The target was a bacterial DUF5615 domain-containing protein, possibly one domain of a longer chain, and the binder was a nanobody.

Target sequence: MKIRFQADADLRRPIVTGLKRRESAIDFRTAQEAGLAGLDDLMVLGIAADEERLLVSHDVNTMPEHFARFIETRTSAGVILISQQLSYRDAIEGLLRVWITTEAEDWRNILSFLPR

Starting nanobody: QVQLVESGGGSVQAGGSLRLSCAASGSISSNLRMGWFRQAPGKEREGVAALLRFNGSTYYANSVKGRFTVSLDNAKNTVYLQMNSLKPEDTALYYCAAAGRFGPVEKFFKNFDYWGQGTQVTVSA

The two are predicted to dock like this:
């Protein structure tokens, strides 16, 4: 199945809009659409998991520990972490490559920094 | 890219100890797992010990539990393998490995992305 993305509240908006502009078939739910503002990491993980969406987040410092605890009891559709230092172009290219070259099931219970 | 350089291999008599070191350099901030694998002649590479970088959780092959300890110095980006009570069957080429992803515990030794060149450990009877 093709990956369906969920943007975390801290994900910079040009990454979401830029990726959808590059490939209109990509299903990328915004943080606003999912009501994520102000929610803690475990609640965000739960919302993404309920929708079977791969979460994309800049929370490189705290998300790994929360994810490790989350997958002890619940199934996640995965997490991709993107450093805030990565350019919009590199983030968009990396996410596009992930969408093209992998399937949603490859990410089940996997947390990864953006490949490349 | 990540570069991994192992050191500390050598020859030791059975019952002895060795400490392996693996210095990581390059784009290391995205490494989530670091660990050790080994390959004896004519055998497949097998996982030995590994840890999660962000919380220090450790995982061991059953054949080394209680004898080997993996640890990490985050400030130096160096992972260690303390090997005690060494046996001739521990003789192998030991590799350091790292991954920018992690998942369920049953797959903890799967899908490592970066590999060192290896350091030889030889344990004589």
């Amino acid at each position: 199945m093709k990956i369906r993305f969920q943007a975390d509240a801290d994900l910079r908006r040009p990454i979401v809009t830029g990726l959808k502009r590059r490939e209109s078939a990509i299903d990328f739910r915004t943080a606003q659409e999912a009501g994520l503002a102000g929610l803690d990491d475990l609640m965000v993980l739960g919302i993404a998991a309920d929708e079977e969406r791969l979460l994309v987040s800049h929370d490189v410092n705290t998300m790994p520990e929360h994810f490790a605890r989350f997958i002890e009891t619940r199934t996640s559709a995965g997490v991709i972490l993107i450093s805030q230092q990565l350019s919009y172009r590199d983030a968009i290219e990396g996410l596009l490559r992930v969408w093209i070259t992998t399937e949603a099931e490859d990410w089940r219970n996997i947390l990864s920094f953006l490949p490349r | 890219q990540v570069q991994l350089v192992e050191s500390g291999g050598g020859s030791v008599q059975a019952g002895g100890s060795l400490r392996l070191s693996c210095a990581a350099s390059g784009s290391i901030s995205s490494n989530l797992r670091m660990g050790w694998f080994r390959q004896a002649p004519g055998k497949e590479r097998e996982g030995v010990a590994a840890l999660l970088r962000f919380n220090g959780s450790t995982y061991y092959a059953n054949s080394v539990k209680g004898r080997f300890t993996v640890s990490l110095d985050n400030a130096k980006n160096t992972v260690y393998l303390q090997m005690n009570s060494l046996k001739p069957e521990d003789t192998a080429l030991y590799y350091c490995a790292a991954a920018g992803r992690f998942g369920p515990v049953e797959k903890f030794f799967k899908n490592f992305d970066y590999w060192g060149q290896g350091t030889q450990v030889t344990v004589s009877a």

The site combined a helical face of the target (P64, E65, F67, A68 and I71) with a strand (I110 to F113) and the loop residue N109. At the start, the nanobody's CDR1 lay against target F113, CDR2 met the helix, and CDR3 ran along the strand while also reaching the helix. Residues are numbered sequentially along each chain, with no antibody numbering scheme. All structures and rankings here came from computation, and none was measured at the bench.

## Candidate 1: position 101

R101→I, in CDR3, ranked lower than the starting design. The arginine had rested on target I110 and S112. Isoleucine kept those contacts and reached target R116, which also formed a salt bridge with binder D113 and a backbone hydrogen bond with binder Y114. These gains did not explain the drop, though a short, branched side chain may have suited the position less well.

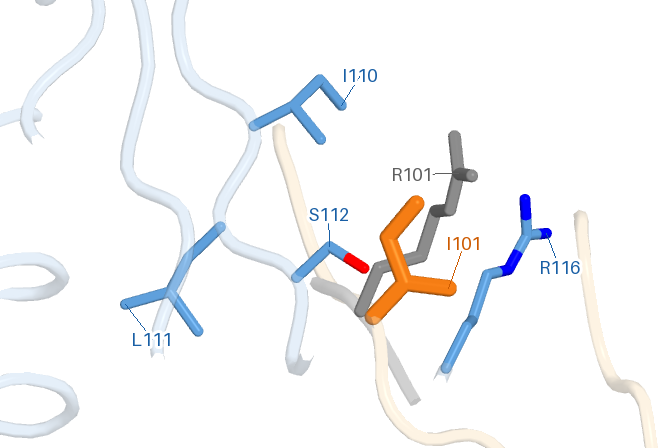
R101→I beside target I110, S112 and R116, with the old side chain gray, the new one orange and target residues blue. Dashes in these pictures mark polar contacts in a single prediction; only those that persist from model to model count as bonds in the text.

## Candidate 2: position 101 again

With R101→F, the design ranked far lower. Where arginine had lain along the target strand, the phenylalanine variant could not be placed with confidence. A rigid ring was probably a poor substitute for a flexible, charged chain.

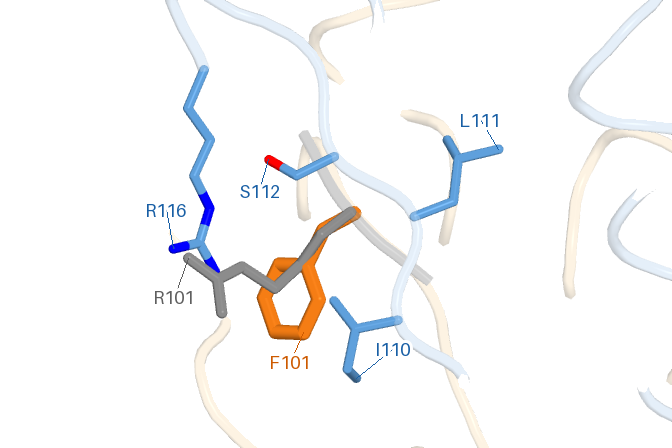
R101→F with target I110, L111, S112 and R116.

## Candidate 3: position 30

S30→T, in CDR1, ranked higher and became the running best. Serine had touched target F113, whereas threonine made no lasting contact. Binder I28 now leaned on F113, and binder R101 lost target I110. The added methyl group may have resettled the loop, but the contacts gave no clear reason for the gain.

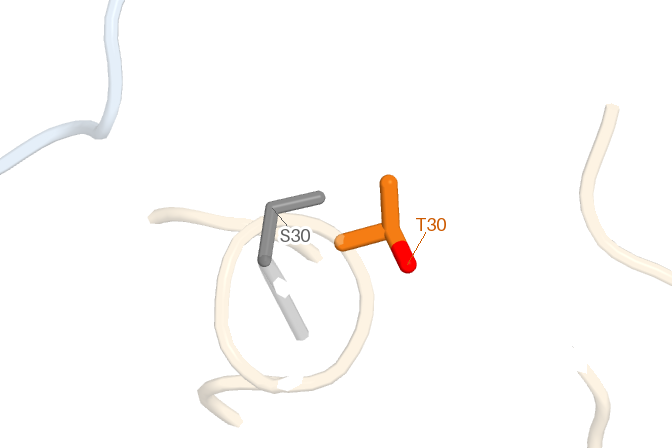
S30→T, with the old binder laid onto the new pose and no target residue near enough to draw.

## Candidate 4: positions 29, 101 and 103

S29→K + R101→G + G103→D ranked far below the running best. Binder S29 had touched target F113, R101 had rested on target S112, and G103 had grazed target I71, N109 and I110. With new charges at 29 and 103 and no side chain at 101, no reliable complex emerged, and no single replacement could be blamed.

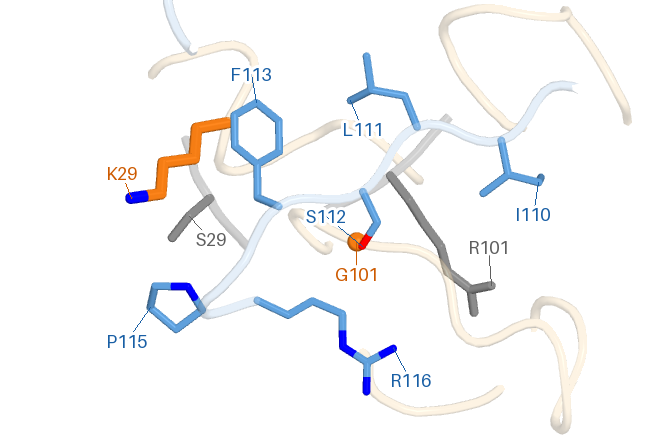
R101→G and S29→K near target I110 to F113, P115 and R116.

## Candidate 5: position 32

The CDR1 replacement L32→D ranked far lower. Leucine had made a hydrophobic contact with target F113, and with aspartate the binder's placement became uncertain. A carboxylate beside that ring would probably give up water without finding a polar partner.

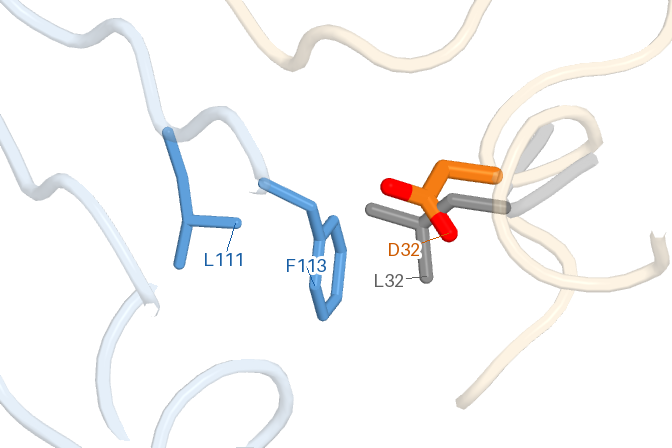
L32→D next to target L111 and F113.

## Candidate 6: position 102

F102→L, in CDR3, also ranked far lower. Phenylalanine had bridged helix and strand, lying against target P64, F67, A68 and L111. Leucine kept the main-chain hydrogen bond to L111 but packed only against A68, while binder L32 gained contact with P64. Hydrophobicity alone seemed insufficient, since this pocket apparently needed the ring's breadth.

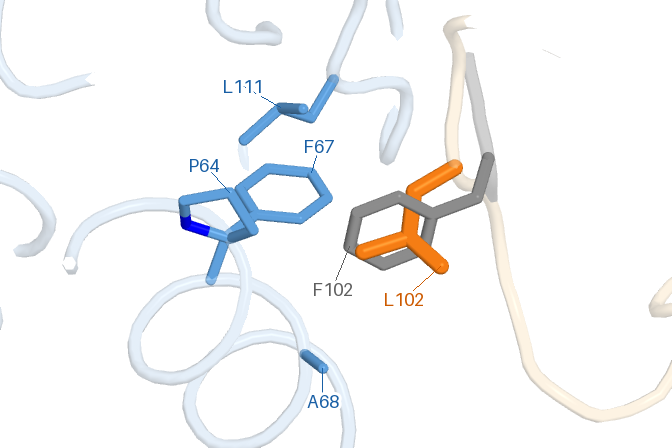
F102→L among target P64, F67, A68 and L111.

## Candidate 7: positions 101, 102 and 104

Combining R101→K + F102→D + P104→H gave a far lower rank. These binder positions had met target S112, the hydrophobic pocket and target N109, respectively, and the variant had no dependable pose. A charge in the pocket was a plausible cause, though it was not tested alone.

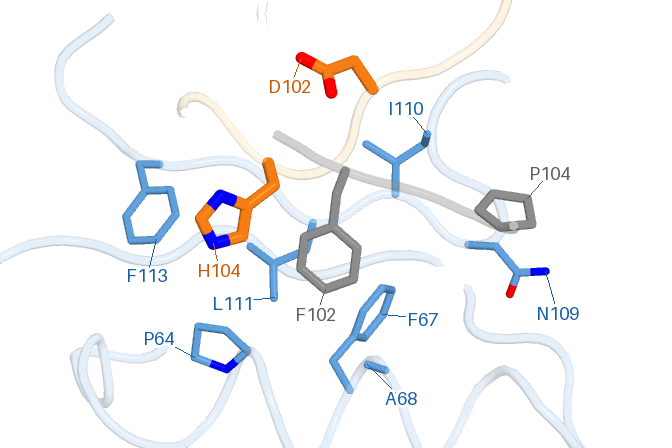
F102→D and P104→H with target P64, F67, A68, N109 and L111.

## Candidate 8: positions 29, 100 and 102

S29→I + G100→D + F102→L ranked lower. Binder I29 only brushed target F113, where binder T30 took over from I28. D100 kept glycine's main-chain bond to F113 and added a backbone hydrogen bond with target S112. L102 lay against target A68 and L111 but missed P64 and F67. The drop was smaller than with F102→L alone, so one or both companion replacements may have partly compensated.

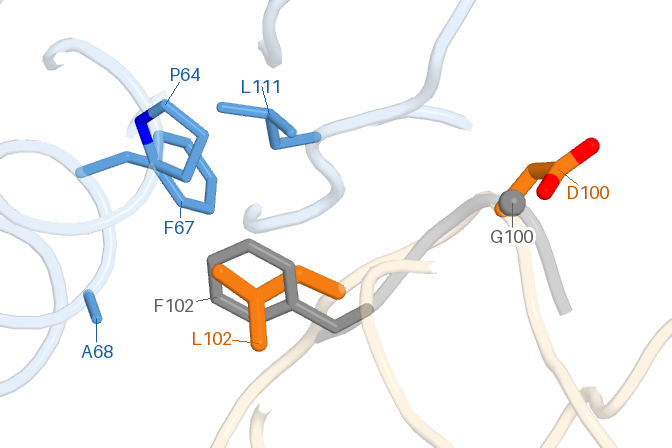
F102→L and G100→D, shown with target P64, F67, A68 and L111.

## Candidate 9: position 102

F102→Y ranked far lower. Tyrosine retained the contacts with target F67, A68 and L111 and hydrogen-bonded to the backbone of target P64 and A68, but no longer packed against P64. The pocket probably accommodated a hydroxyl poorly, even when it found partners.

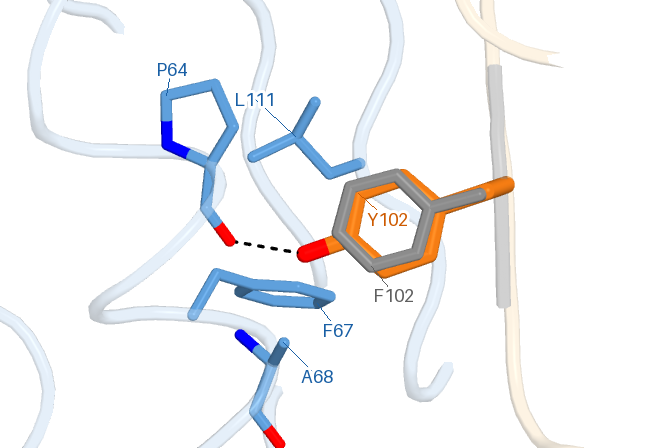
F102→Y among target P64, F67, A68 and L111.

## Candidate 10: positions 54, 55 and 102

F54→M + N55→V + F102→Y likewise ranked far lower. In CDR2, F54 had covered target P64, E65 and A68, and N55 had hydrogen-bonded to E65, which a valine side chain cannot do. The variant's pose was unresolved. Because F102→Y had been costly alone, this revealed little about the CDR2 replacements.

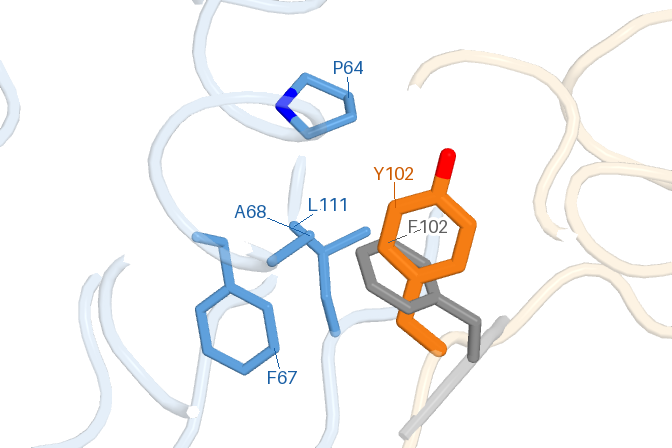
F102→Y from this combination, with target P64, F67, A68 and L111.

## Candidate 11: position 103

A far lower rank followed G103→W. Glycine had only skimmed target I71, N109 and I110, and the tryptophan variant found no convincing placement. The loop may have lacked room for a side chain here, or needed backbone angles that glycine adopts most easily.

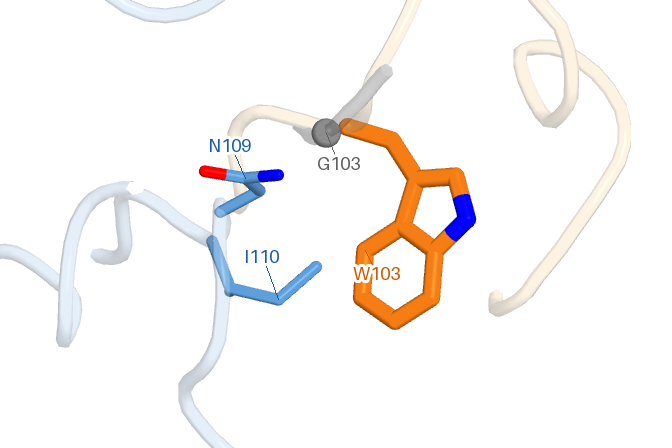
G103→W near target N109 and I110, with the variant laid onto the earlier design's pose.

## Candidate 12: position 101

R101→K ranked about level with the running best, which stayed unchanged. Lysine lay against target S112 just as arginine had. Together with the isoleucine and phenylalanine results, this suggested a preference for a long, flexible, positively charged side chain, with no particular need for the guanidinium group.

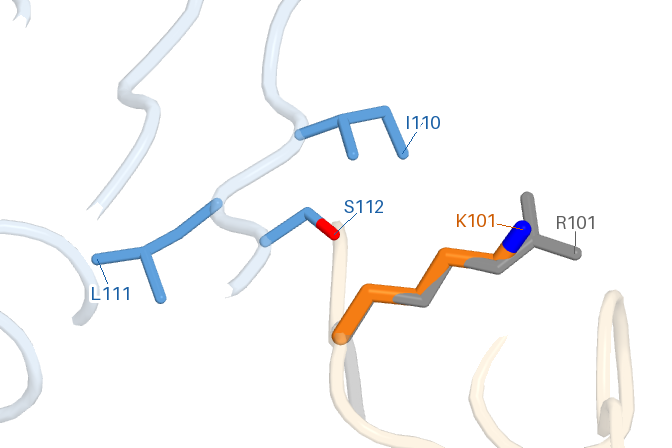
R101→K beside target I110, L111 and S112.

## Candidate 13: positions 28, 31 and 100

I28→T + N31→I + G100→P ranked higher, and all three were carried forward with S30→T. Binder positions 28 and 29 left target F113 while T30 settled against it, and position 31 made no stable contact before or after. P100 kept the main-chain bond to F113 and added a backbone hydrogen bond with target S112, and binder R101 regained target I110. Proline may have stiffened CDR3 in a shape that matched the strand, but its contribution was not isolated.

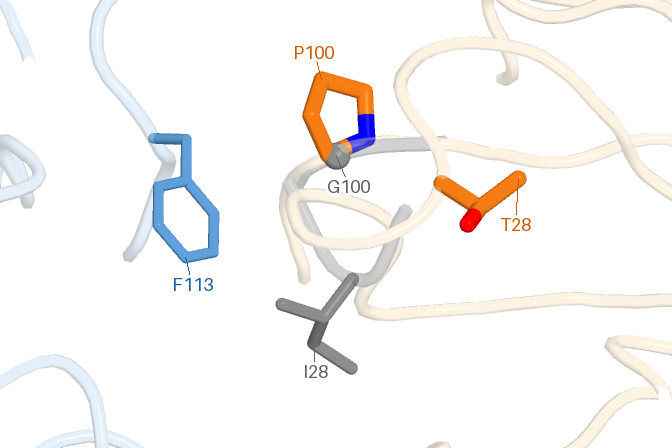
G100→P and I28→T with target F113.

## Candidate 14: position 103

G103→N ranked far below the new running best. Asparagine pressed against target I110, which glycine had only grazed. Binder F102 gained target I71 but lost P64, and binder N55 lost its hydrogen bond to target E65. As with tryptophan, adding a side chain seemed disruptive, here apparently shifting the binder on the helix.

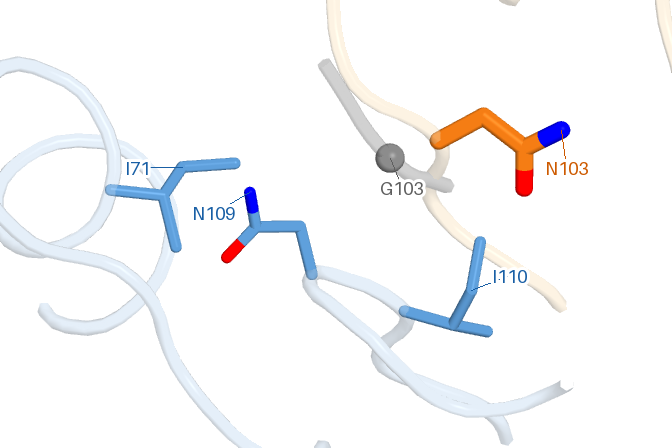
G103→N with target I71, N109 and I110.

## Candidate 15: position 102

F102→N ranked far lower as well. The ring's contacts with target P64, F67, A68 and L111 gave way to an uncertain complex. A small polar amide presumably could neither fill the pocket nor match its hydrophobic lining.

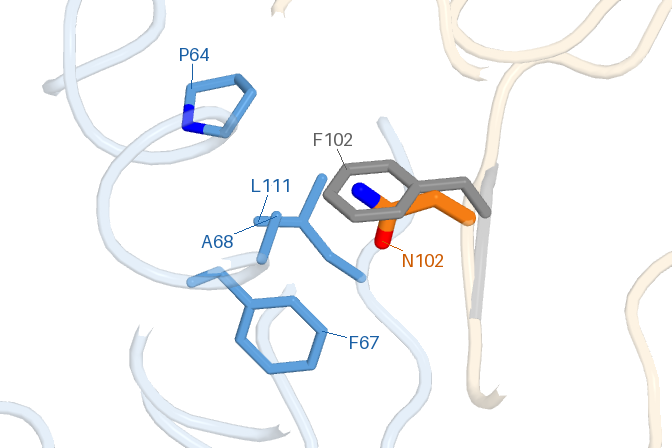
F102→N among target P64, F67, A68 and L111.

## Candidate 16: positions 54, 101 and 104

For F54→L + R101→K + P104→G, the rank was far lower. Binder F54 had covered the helix, R101 the strand, and P104 target I71 and N109, and the variant yielded no trustworthy pose. Lysine had been tolerated earlier, which pointed to the lost ring at 54, the loosened backbone at 104, or both.

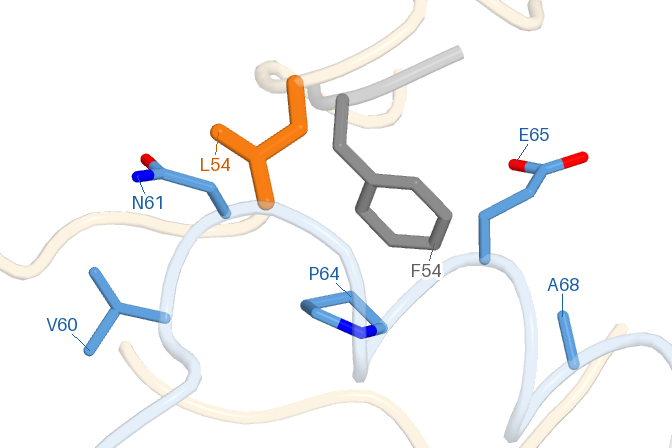
F54→L with target V60, N61, P64, E65 and A68.

## The overall best and what the target favored

Candidate 13 was the overall best, differing from the start by I28→T + S30→T + N31→I + G100→P. It ranked far higher than the starting design, and its interface was predicted with confidence.

Final nanobody: QVQLVESGGGSVQAGGSLRLSCAASGSTSTILRMGWFRQAPGKEREGVAALLRFNGSTYYANSVKGRFTVSLDNAKNTVYLQMNSLKPEDTALYYCAAAPRFGPVEKFFKNFDYWGQGTQVTVSA

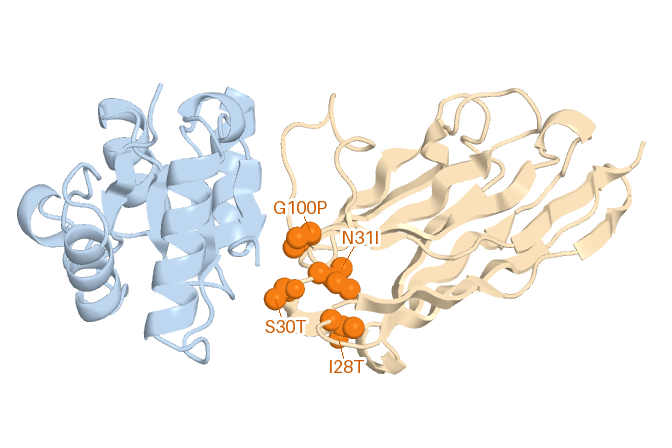
The whole final complex, with the target pale blue, the binder pale orange and side chains that differ from the start as orange spheres.

The predictions favored a binder that spanned helix and strand, with phenylalanine at 102 filling the pocket formed by target P64, F67, A68 and L111. Main-chain hydrogen bonds from binder positions 100 and 102 secured the strand, and proline at 100 was compatible with them. Position 101 did best with arginine or lysine, and 103 with glycine. Against target F113, the predictions favored hydrophobic L32, with threonine preferred over serine at 30. Binder F54 and N55 on the helix and P104 by target I71 and N109 seemed worth keeping, although they were only replaced in combinations.

The predictions argued against smaller or more polar side chains at 102, branched or aromatic ones at 101, added bulk at 103 and a negative charge at 32. Extra contacts or hydrogen bonds did not by themselves earn a higher rank.